The target is a peptidase C-terminal archaeal/bacterial domain-containing protein from Nitrososphaerota.

Target sequence: MSDRDSGNKETRPFTLNSTSDLKLKLRITARADLRYVVLAWYLYEVGSTTSFKTGSINEELGAVEFYLTAIPAGNWYISVLAANCNWRLIHAGRL

Starting antibody Fv, with heavy (HC) and light (LC) chains each numbered sequentially: VH: EVKLQQSGAELARPGTSVKLSCKASGYTFDFHYMQWIKQRPGQGLEWIGAVNPQYGKTRFSQKFKGKATLTADKSSSTAYMQLSSLSSEDSAVYFCARLAFDFKKKGSYFLDYWGQGTSVTVSA VL: DIVMTQSQKFMSTSIGDRVSITCKASQNIENGVAWYQQKPGQSPKLLIYSASTRYTGVPDRFIGSESGTDFTLTISNMQSEDLADYFCQQTYSKFLAFGAGTKLELK

Modelled complex:
């Protein structure tokens, strides 16, 4: 995943060897003052078509954090969807 | 199933305040702005304002600044609107509505679920 | 501020007709329009978002389109259950705004 992104991207897959708590941290900047800024993230197990957990940010800019609890062992990735903003992934992984 | 359940009808005297509630279920309350919309009898829809339940941030139509106060309680998944200094012009049905976004259709949001509305009647 | 203008307050129609309700934005808003249906005593229901995308469960006879700042909701083959008020909404700016509404009536 690049340091500066706009639009939709996925992380590289990562492995959890046991039930874990995760942190997701992003930095979000608006493209235009009047547009509605939104970002959503989806946690997927590799091979699944249904997200295990999801979250979103509406009109919040700067550094934002999400805490994901009790994620089972397995291979996982995070899909990020965003509108009207640039964003940068700061951290995605174990606490 | 997503549901927005609003509090019951209010009968109030001029100069008083009322507090309306909108209880959300069937989705993650924190991740969607809750909108409030006024509709006077036989009239159109007026946007009052919005609250972000995740951070408590609010935004208002200029007309309703000072009239409405918006809050949200994450623990009960309930949004609130207080209307102050009531007058006959405040007699209306008030709706809460959830703001959502379709990322596959980039560009715009929409209000996909609406509460049933709360009637407020202000009379002497 | 973005203003949405529905120039027709009332429109007379007949069952089976094709009817078009228009809404004009005061500035370029891309595809940032939603359409809502409201029947007497009910809350509004979402029909169309992003100018032309039908919301889940909305019949195919509801068609949204755009040309510049002009937006149109077309009902092909009008049904009795389609008699209602229709509102457009700009969904480009974070400060929401609705058109004044158009009421469909039988001739």
């Amino acid at each position: 995943m690049s340091d500066r992104d706009s639009g939709n991207k996925e992380t590289r897959p990562f492995t959890l060897n046991s039930t874990s708590d995760l942190k997701l941290k992003l930095r979000i900047t608006a493209r235009a003052d009047l547009r509605y800024v939104v970002l959503a993230w989806y946690l997927y197990e590799v091979g699944s078509t249904t997200s295990f957990k999801t979250g979103s940010i509406n009109e919040e800019l700067g550094a934002v954090e999400f805490y994901l609890t009790a994620i089972p062992a397995g291979n996982w990735y995070i899909s990020v969807l965003a509108a009207n903003c640039n964003w940068r992934l700061i951290h995605a992984g174990r606490l | 199933e997503v549901k927005l359940q609003q509090s019951g009808a209010e009968l109030a005297r001029p100069g008083t305040s009322v507090k309306l509630s909108c209880k959300a279920s069937g989705y993650t309350f924190d991740f969607h702005y809750m909108q409030w919309i006024k509709q006077r009898p036989g009239q159109g829809l007026e946007w009052i304002g919005a609250v972000n339940p995740q951070y408590g941030k609010t935004r208002f139509s200029q007309k309703f600044k000072g009239k409405a106060t918006l809050t949200a309680d994450k623990s009960s998944s309930t949004a609130y609107m207080q209307l102050s200094s009531l007058s006959s012009e405040d007699s209306a049905v008030y709706f809460c509505a959830r703001l959502a976004f379709d990322f596959k259709k980039k560009g715009s949001y929409f209000l996909d679920y609406w509460g049933q509305g709360t009637s407020v009647t202000v009379s002497a | 501020d973005i203003v949405m203008t529905q120039s027709q307050k009332f429109m007379s129609t007949s069952i089976g007709d094709r009817v078009s309700i228009t809404c004009k934005a005061s500035q370029n808003i891309e595809n940032g329009v939603a359409w809502y249906q409201q029947k007497p005593g009910q809350s509004p229901k979402l029909l169309i978002y992003s100018a032309s995308t039908r919301y889940t469960g909305v019949p195919d006879r509801f068609i949204g389109s755009e040309s510049g700042t002009d937006f149109t909701l077309t009902i092909s083959n009008m049904q009795s259950e389609d008699l209602a008020d229709y509102f457009c909404q700009q969904t480009y700016s974070k400060f929401l705004a609705f058109g004044a509404g158009t009421k469909l009536e039988l001739k």

The structures and the effects of each mutation are computed predictions, not measurements.

The first variant changes Y to N at HC position 33, where the tyrosine lies against target Y36, N58 and E59. With this mutation in place, predicted binding is stronger than for the starting design. The asparagine touches only target N58, and LC K94 loses its salt bridge to target E59, so the contacts do not explain the gain. This variant becomes the parent.

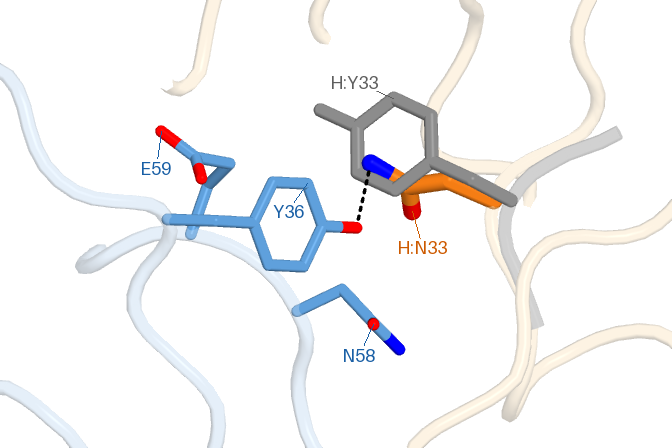
Y to N at HC position 33 beside target Y36, N58 and E59, with the old side chain gray, the new one orange and target residues blue. In every panel, a dashed line is a polar contact in that particular model; the description keeps to bonds found in a majority of the models.

F to Y at HC position 103 alters a ring resting on target V38, L39, A40, L81 and A82. Compared with the parent, this binder shows a large loss of predicted affinity. The tyrosine shifts to target Y42 and L81, while HC F31 and N52 lose hydrogen bonds to target N58. The hydroxyl probably suits this nonpolar patch poorly.

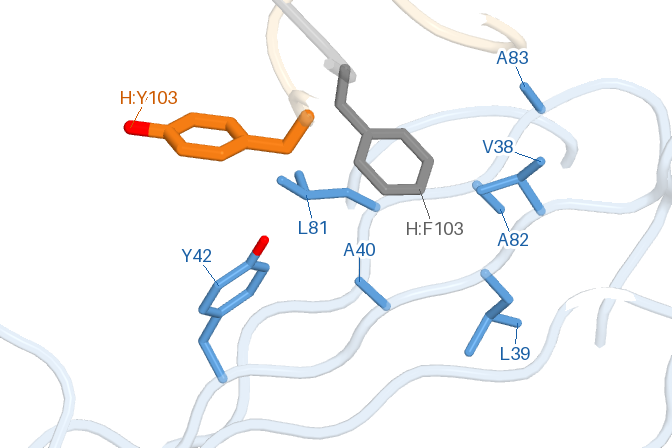
F to Y at HC position 103, with target V38, A40, Y42 and L81.

One variant combines N to L at HC position 33, which touches target N58, with Y to F at HC position 55, which touches target I57 and V64. Given both mutations, the binder is predicted to bind better. The leucine restores contact with target Y36, the phenylalanine adds target E60, and HC Q54 gains a hydrogen bond to the target S56 backbone. Nonpolar side chains plausibly fit these surfaces better, though neither mutation can be credited alone. Both carry forward in the new parent.

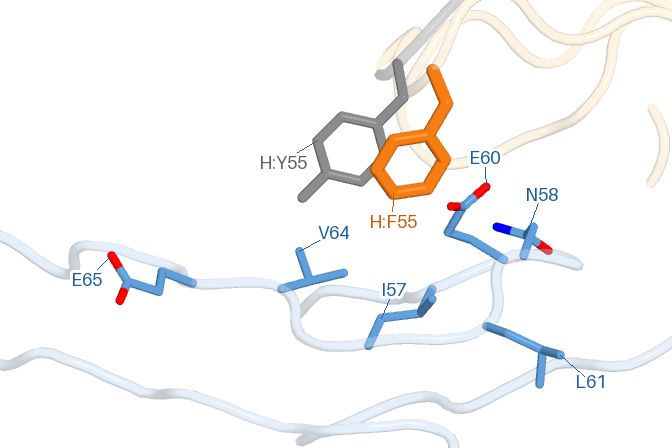
Y to F at HC position 55, with target I57, E60 and V64.

R to V at HC position 59 and E to P at LC position 30 replace residues that form salt bridges with target E59 and R35, respectively. The pair yields a binder predicted to grip far less firmly than the parent. Neither replacement holds a lasting contact. LC K94 now pairs with target E59, but this apparently cannot offset the lost charge pairs.

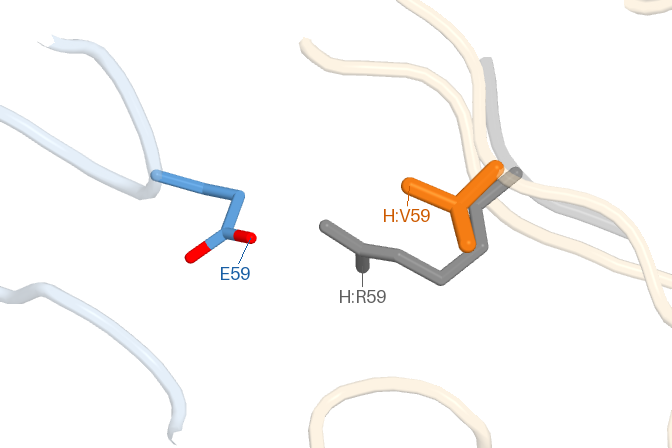
R to V at HC position 59, with target E59.

N to Q at HC position 52 comes with L to K at HC position 99. The asparagine hydrogen-bonds to the target N58 backbone, and the leucine sits against target Y36. Edited this way, the binder is expected to bind much less strongly. The longer glutamine only grazes the target, and the lysine trades Y36 for a salt bridge with target E59, probably a poor substitute for close packing.

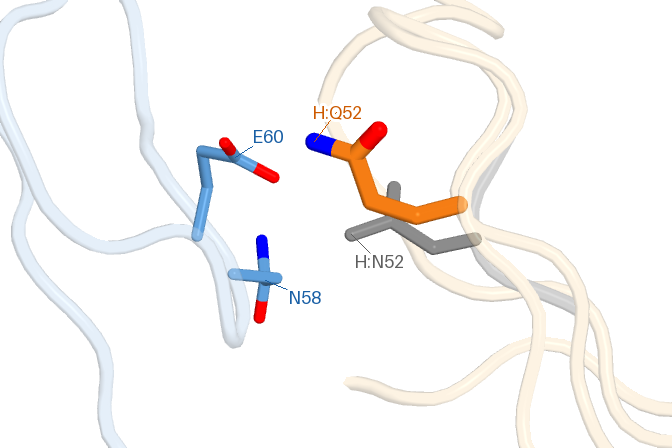
N to Q at HC position 52, with target N58 and E60.

Another variant pairs L to N at HC position 99, beside target Y36, with F to Y at HC position 103, over target V38, A40, L81 and A82. With these in place, predicted binding is weaker than for the parent. The asparagine hydrogen-bonds to Y36, and the tyrosine stays on its patch, exchanging A82 for target L39. Burying polar groups may cost more than the new bond returns.

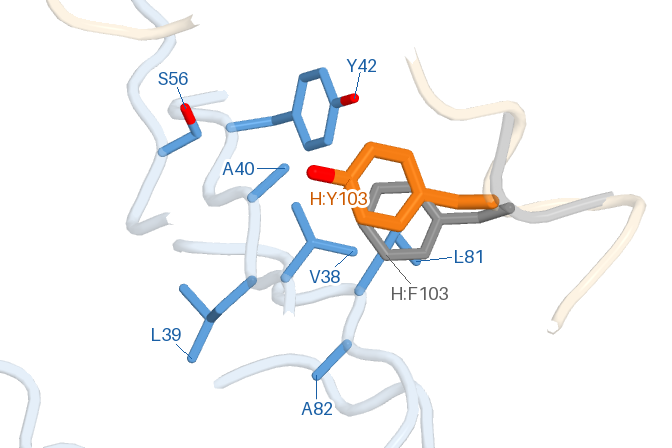
F to Y at HC position 103, with target V38, L39, A40, L81 and A82.

F to Y at HC position 55 and F to T at HC position 101 change rings that touch target I57, E60 and V64, and target Y36, V38 and A83, respectively. Relative to the parent, modelled affinity drops sharply. The tyrosine loses V64 and the small threonine no longer reaches A83, suggesting poorer nonpolar coverage at either or both sites.

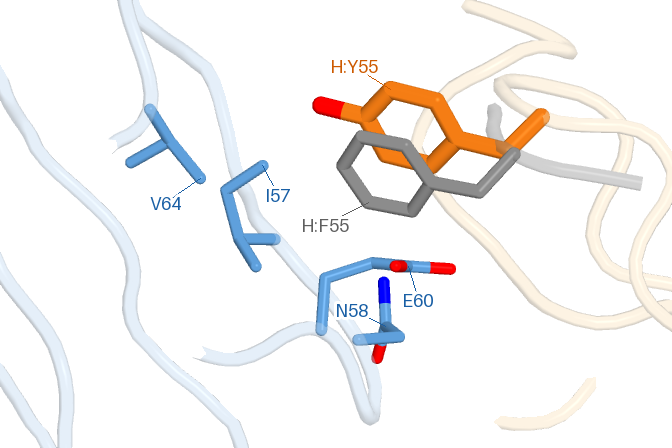
F to Y at HC position 55, with target I57, E60 and V64.

F to L at LC position 95 replaces a ring that only brushes target L34. Given this mutation, the binder will likely bind far worse. The leucine has no stable target contact, and contacts shift around HC Y109 and LC K94. So little direct contact hardly explains the loss; the ring may support the neighboring loops.

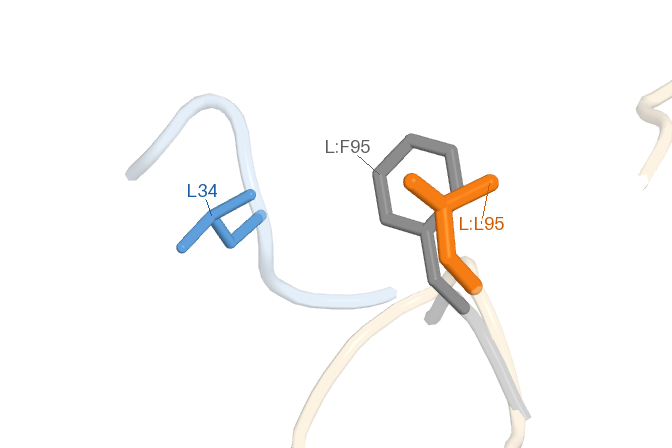
F to L at LC position 95, with target L34.

N to S at HC position 52 and E to D at LC position 30 shorten the partners of the target N58 backbone and target R35, respectively. Together they yield a much weaker predicted grip. The aspartate keeps the salt bridge while the serine falls out of contact, which points to the missing backbone hydrogen bond without isolating it.

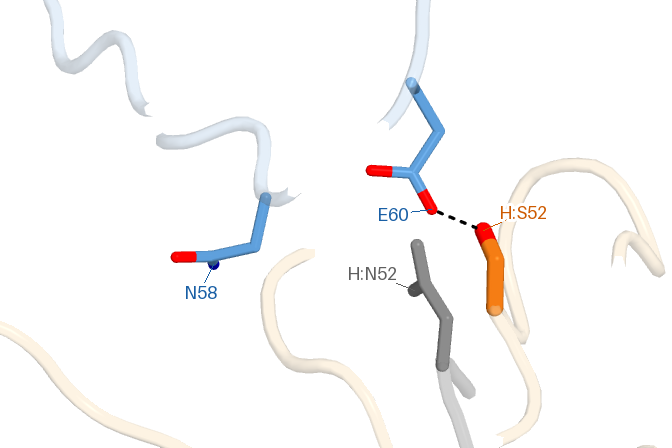
N to S at HC position 52, with target N58 and E60.

F to K at HC position 55 puts a charge where the ring meets target I57, E60 and V64. So edited, the binder is predicted to bind less strongly. The lysine forms a salt bridge with E60 but leaves I57 and V64, and the bridge alone seems insufficient to replace that packing.

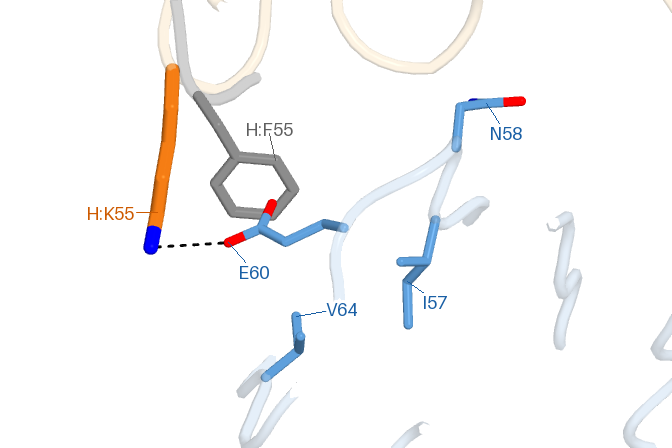
F to K at HC position 55, with target I57, E60 and V64.

Q to D at HC position 54 replaces a hydrogen-bond partner of the target S56 backbone. With aspartate in place, predicted binding is far weaker than for the parent. It loses the bond and merely skims target F66, probably because it is shorter and cannot donate a hydrogen bond.

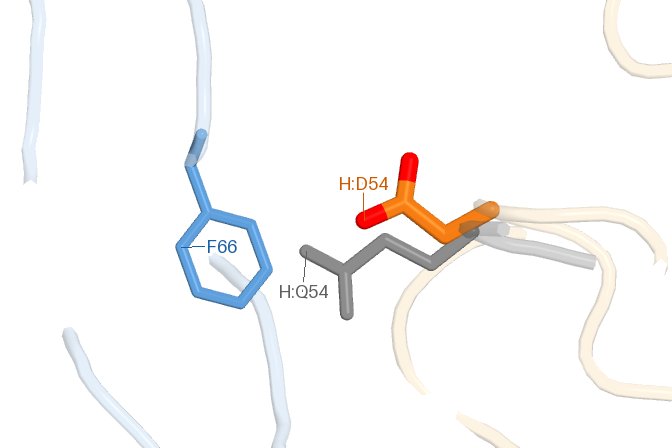
Q to D at HC position 54 near target F66, with the old binder laid onto the new pose.

F to R at HC position 55 again replaces the ring on target I57, E60 and V64. Compared with the parent, this binder shows about the same predicted affinity. Arginine forms a salt bridge with E60 and a hydrogen bond to the target A63 backbone, while HC N52 also bonds to E60. These extra bonds, absent with lysine, may repay the lost packing. The parent keeps its phenylalanine.

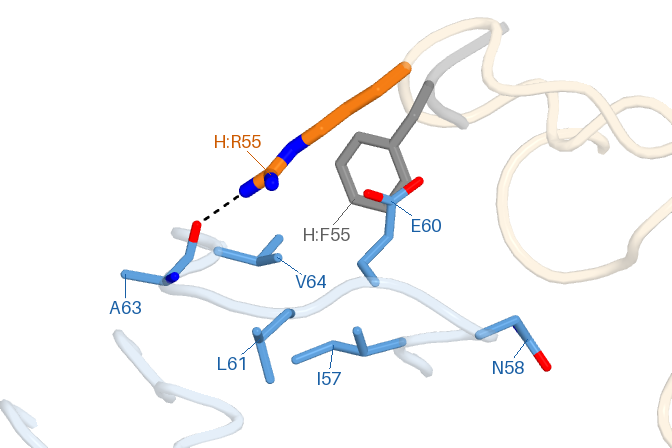
F to R at HC position 55, with target I57, E60, A63 and V64.

L to V at HC position 33, against target Y36 and N58, accompanies E to Y at LC position 30, the partner of target R35. Given these mutations, the binder will likely bind much worse. Valine misses Y36, the tyrosine makes no steady contact, and LC Y92 loses its backbone hydrogen bond to R35. The loosened hold on this target loop is a plausible cause.

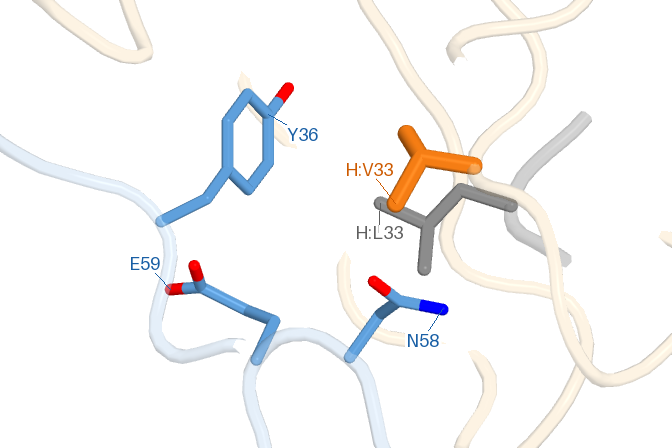
L to V at HC position 33, with target Y36, N58 and E59.

F to L at HC position 31 changes a residue covering target G55, S56 and F66. This yields a binder predicted to grip less firmly than the parent. The backbone hydrogen bonds to target S56 and N58 survive, but leucine does not reach F66, suggesting that the aromatic contact matters.

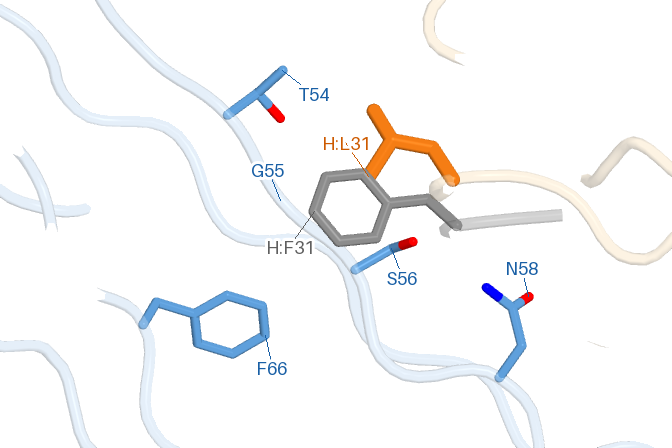
F to L at HC position 31, with target G55, S56, N58 and F66.

L to F at HC position 33, beside target Y36 and N58, is combined with F to S at HC position 55, over target I57, E60 and V64. The edited binder is expected to bind far less strongly. The new ring adds target E59, but the serine scarcely reaches E60, and HC F31 loses target F66 and its bond to target S56. Crowding at HC 33 or the gap at HC 55 could be responsible.

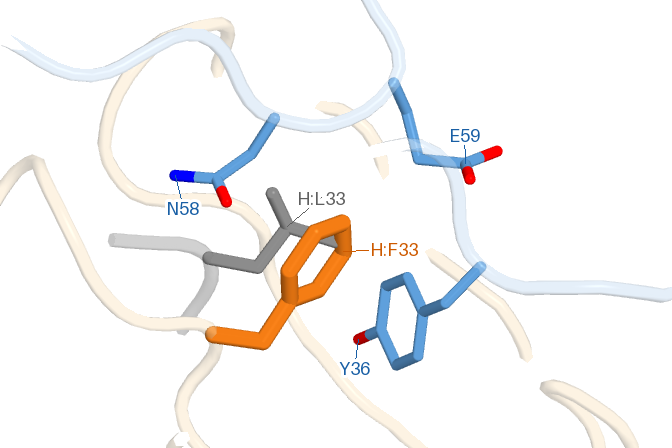
L to F at HC position 33, with target Y36, N58 and E59.

F to L at HC position 55 and Y to G at LC position 92 remove a ring from target I57, E60 and V64 and another from target R35. With both in place, predicted binding is much weaker. Leucine retains only E60, while glycine loses the backbone hydrogen bond to R35 and most of the contact. Both sites probably need more bulk.

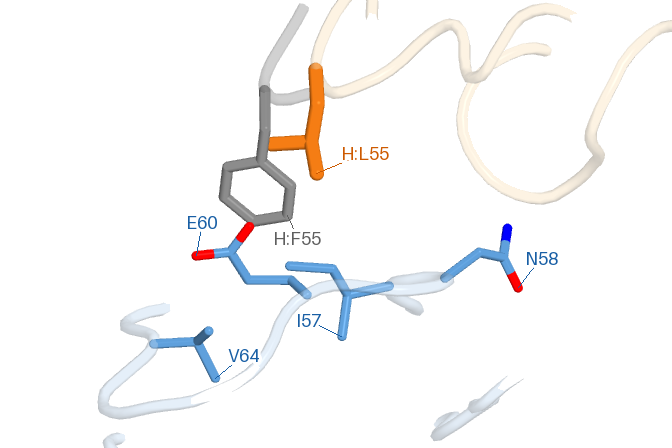
F to L at HC position 55, with target I57, E60 and V64.

F to V at LC position 95 replaces the ring lightly touching target L34. Against the parent, predicted affinity falls steeply. Like leucine, valine makes no lasting contact, and the adjacent LC K94 settles differently against target R35 and Y36, again suggesting a structural role for the ring.

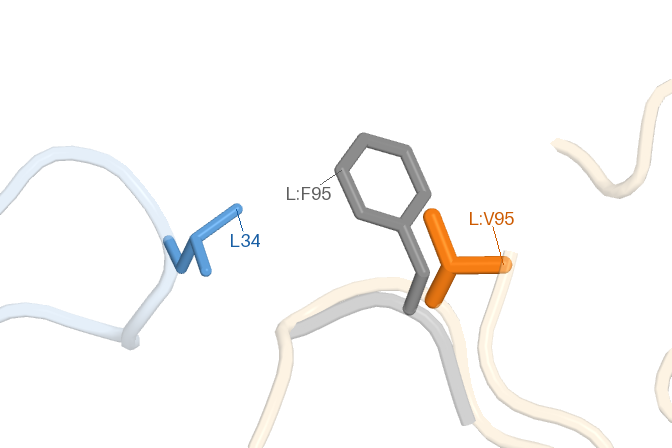
F to V at LC position 95, with target L34.

The best design overall carries Y to L at HC position 33 and Y to F at HC position 55. Its modelled interface is confident, and its predicted binding is far stronger than the starting design's.

Final sequence: VH: EVKLQQSGAELARPGTSVKLSCKASGYTFDFHLMQWIKQRPGQGLEWIGAVNPQFGKTRFSQKFKGKATLTADKSSSTAYMQLSSLSSEDSAVYFCARLAFDFKKKGSYFLDYWGQGTSVTVSA VL: DIVMTQSQKFMSTSIGDRVSITCKASQNIENGVAWYQQKPGQSPKLLIYSASTRYTGVPDRFIGSESGTDFTLTISNMQSEDLADYFCQQTYSKFLAFGAGTKLELK

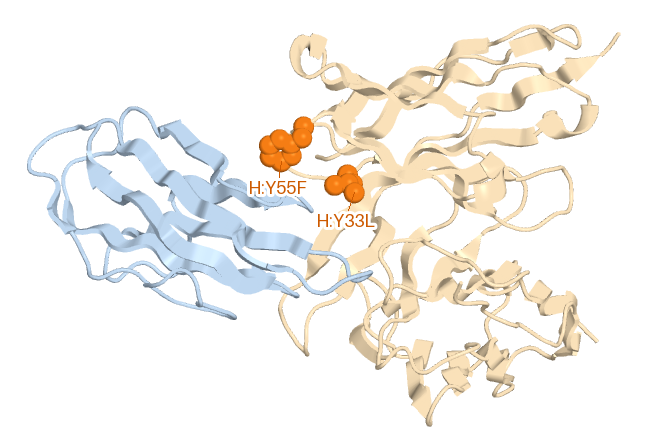
The final complex, with the target pale blue, the binder pale orange and side chains that differ from the start as orange spheres.

The predictions favor nonpolar coverage of the target's strands: HC F103 and F101 over V38, A40 and L81 to A83, HC F31 against G55, S56 and F66, and HC F55 over I57 and V64. Arginine is a comparable alternative at HC 55. Around target Y36, they favor leucines at HC 33 and 99, with HC Y109 alongside.

The favored polar contacts are HC N52 and Q54 to the target backbone at N58 and S56, HC R59 to target E59, and LC E30 and Y92 to target R35. Apart from HC Q54, the evidence for these comes from paired mutations and is less certain. LC F95 is worth keeping despite its minimal contact. The predictions disfavor a hydroxyl at HC 103, smaller replacements for the phenylalanines, changes in the length of the backbone-binding side chains, and trading nonpolar packing for a salt bridge alone.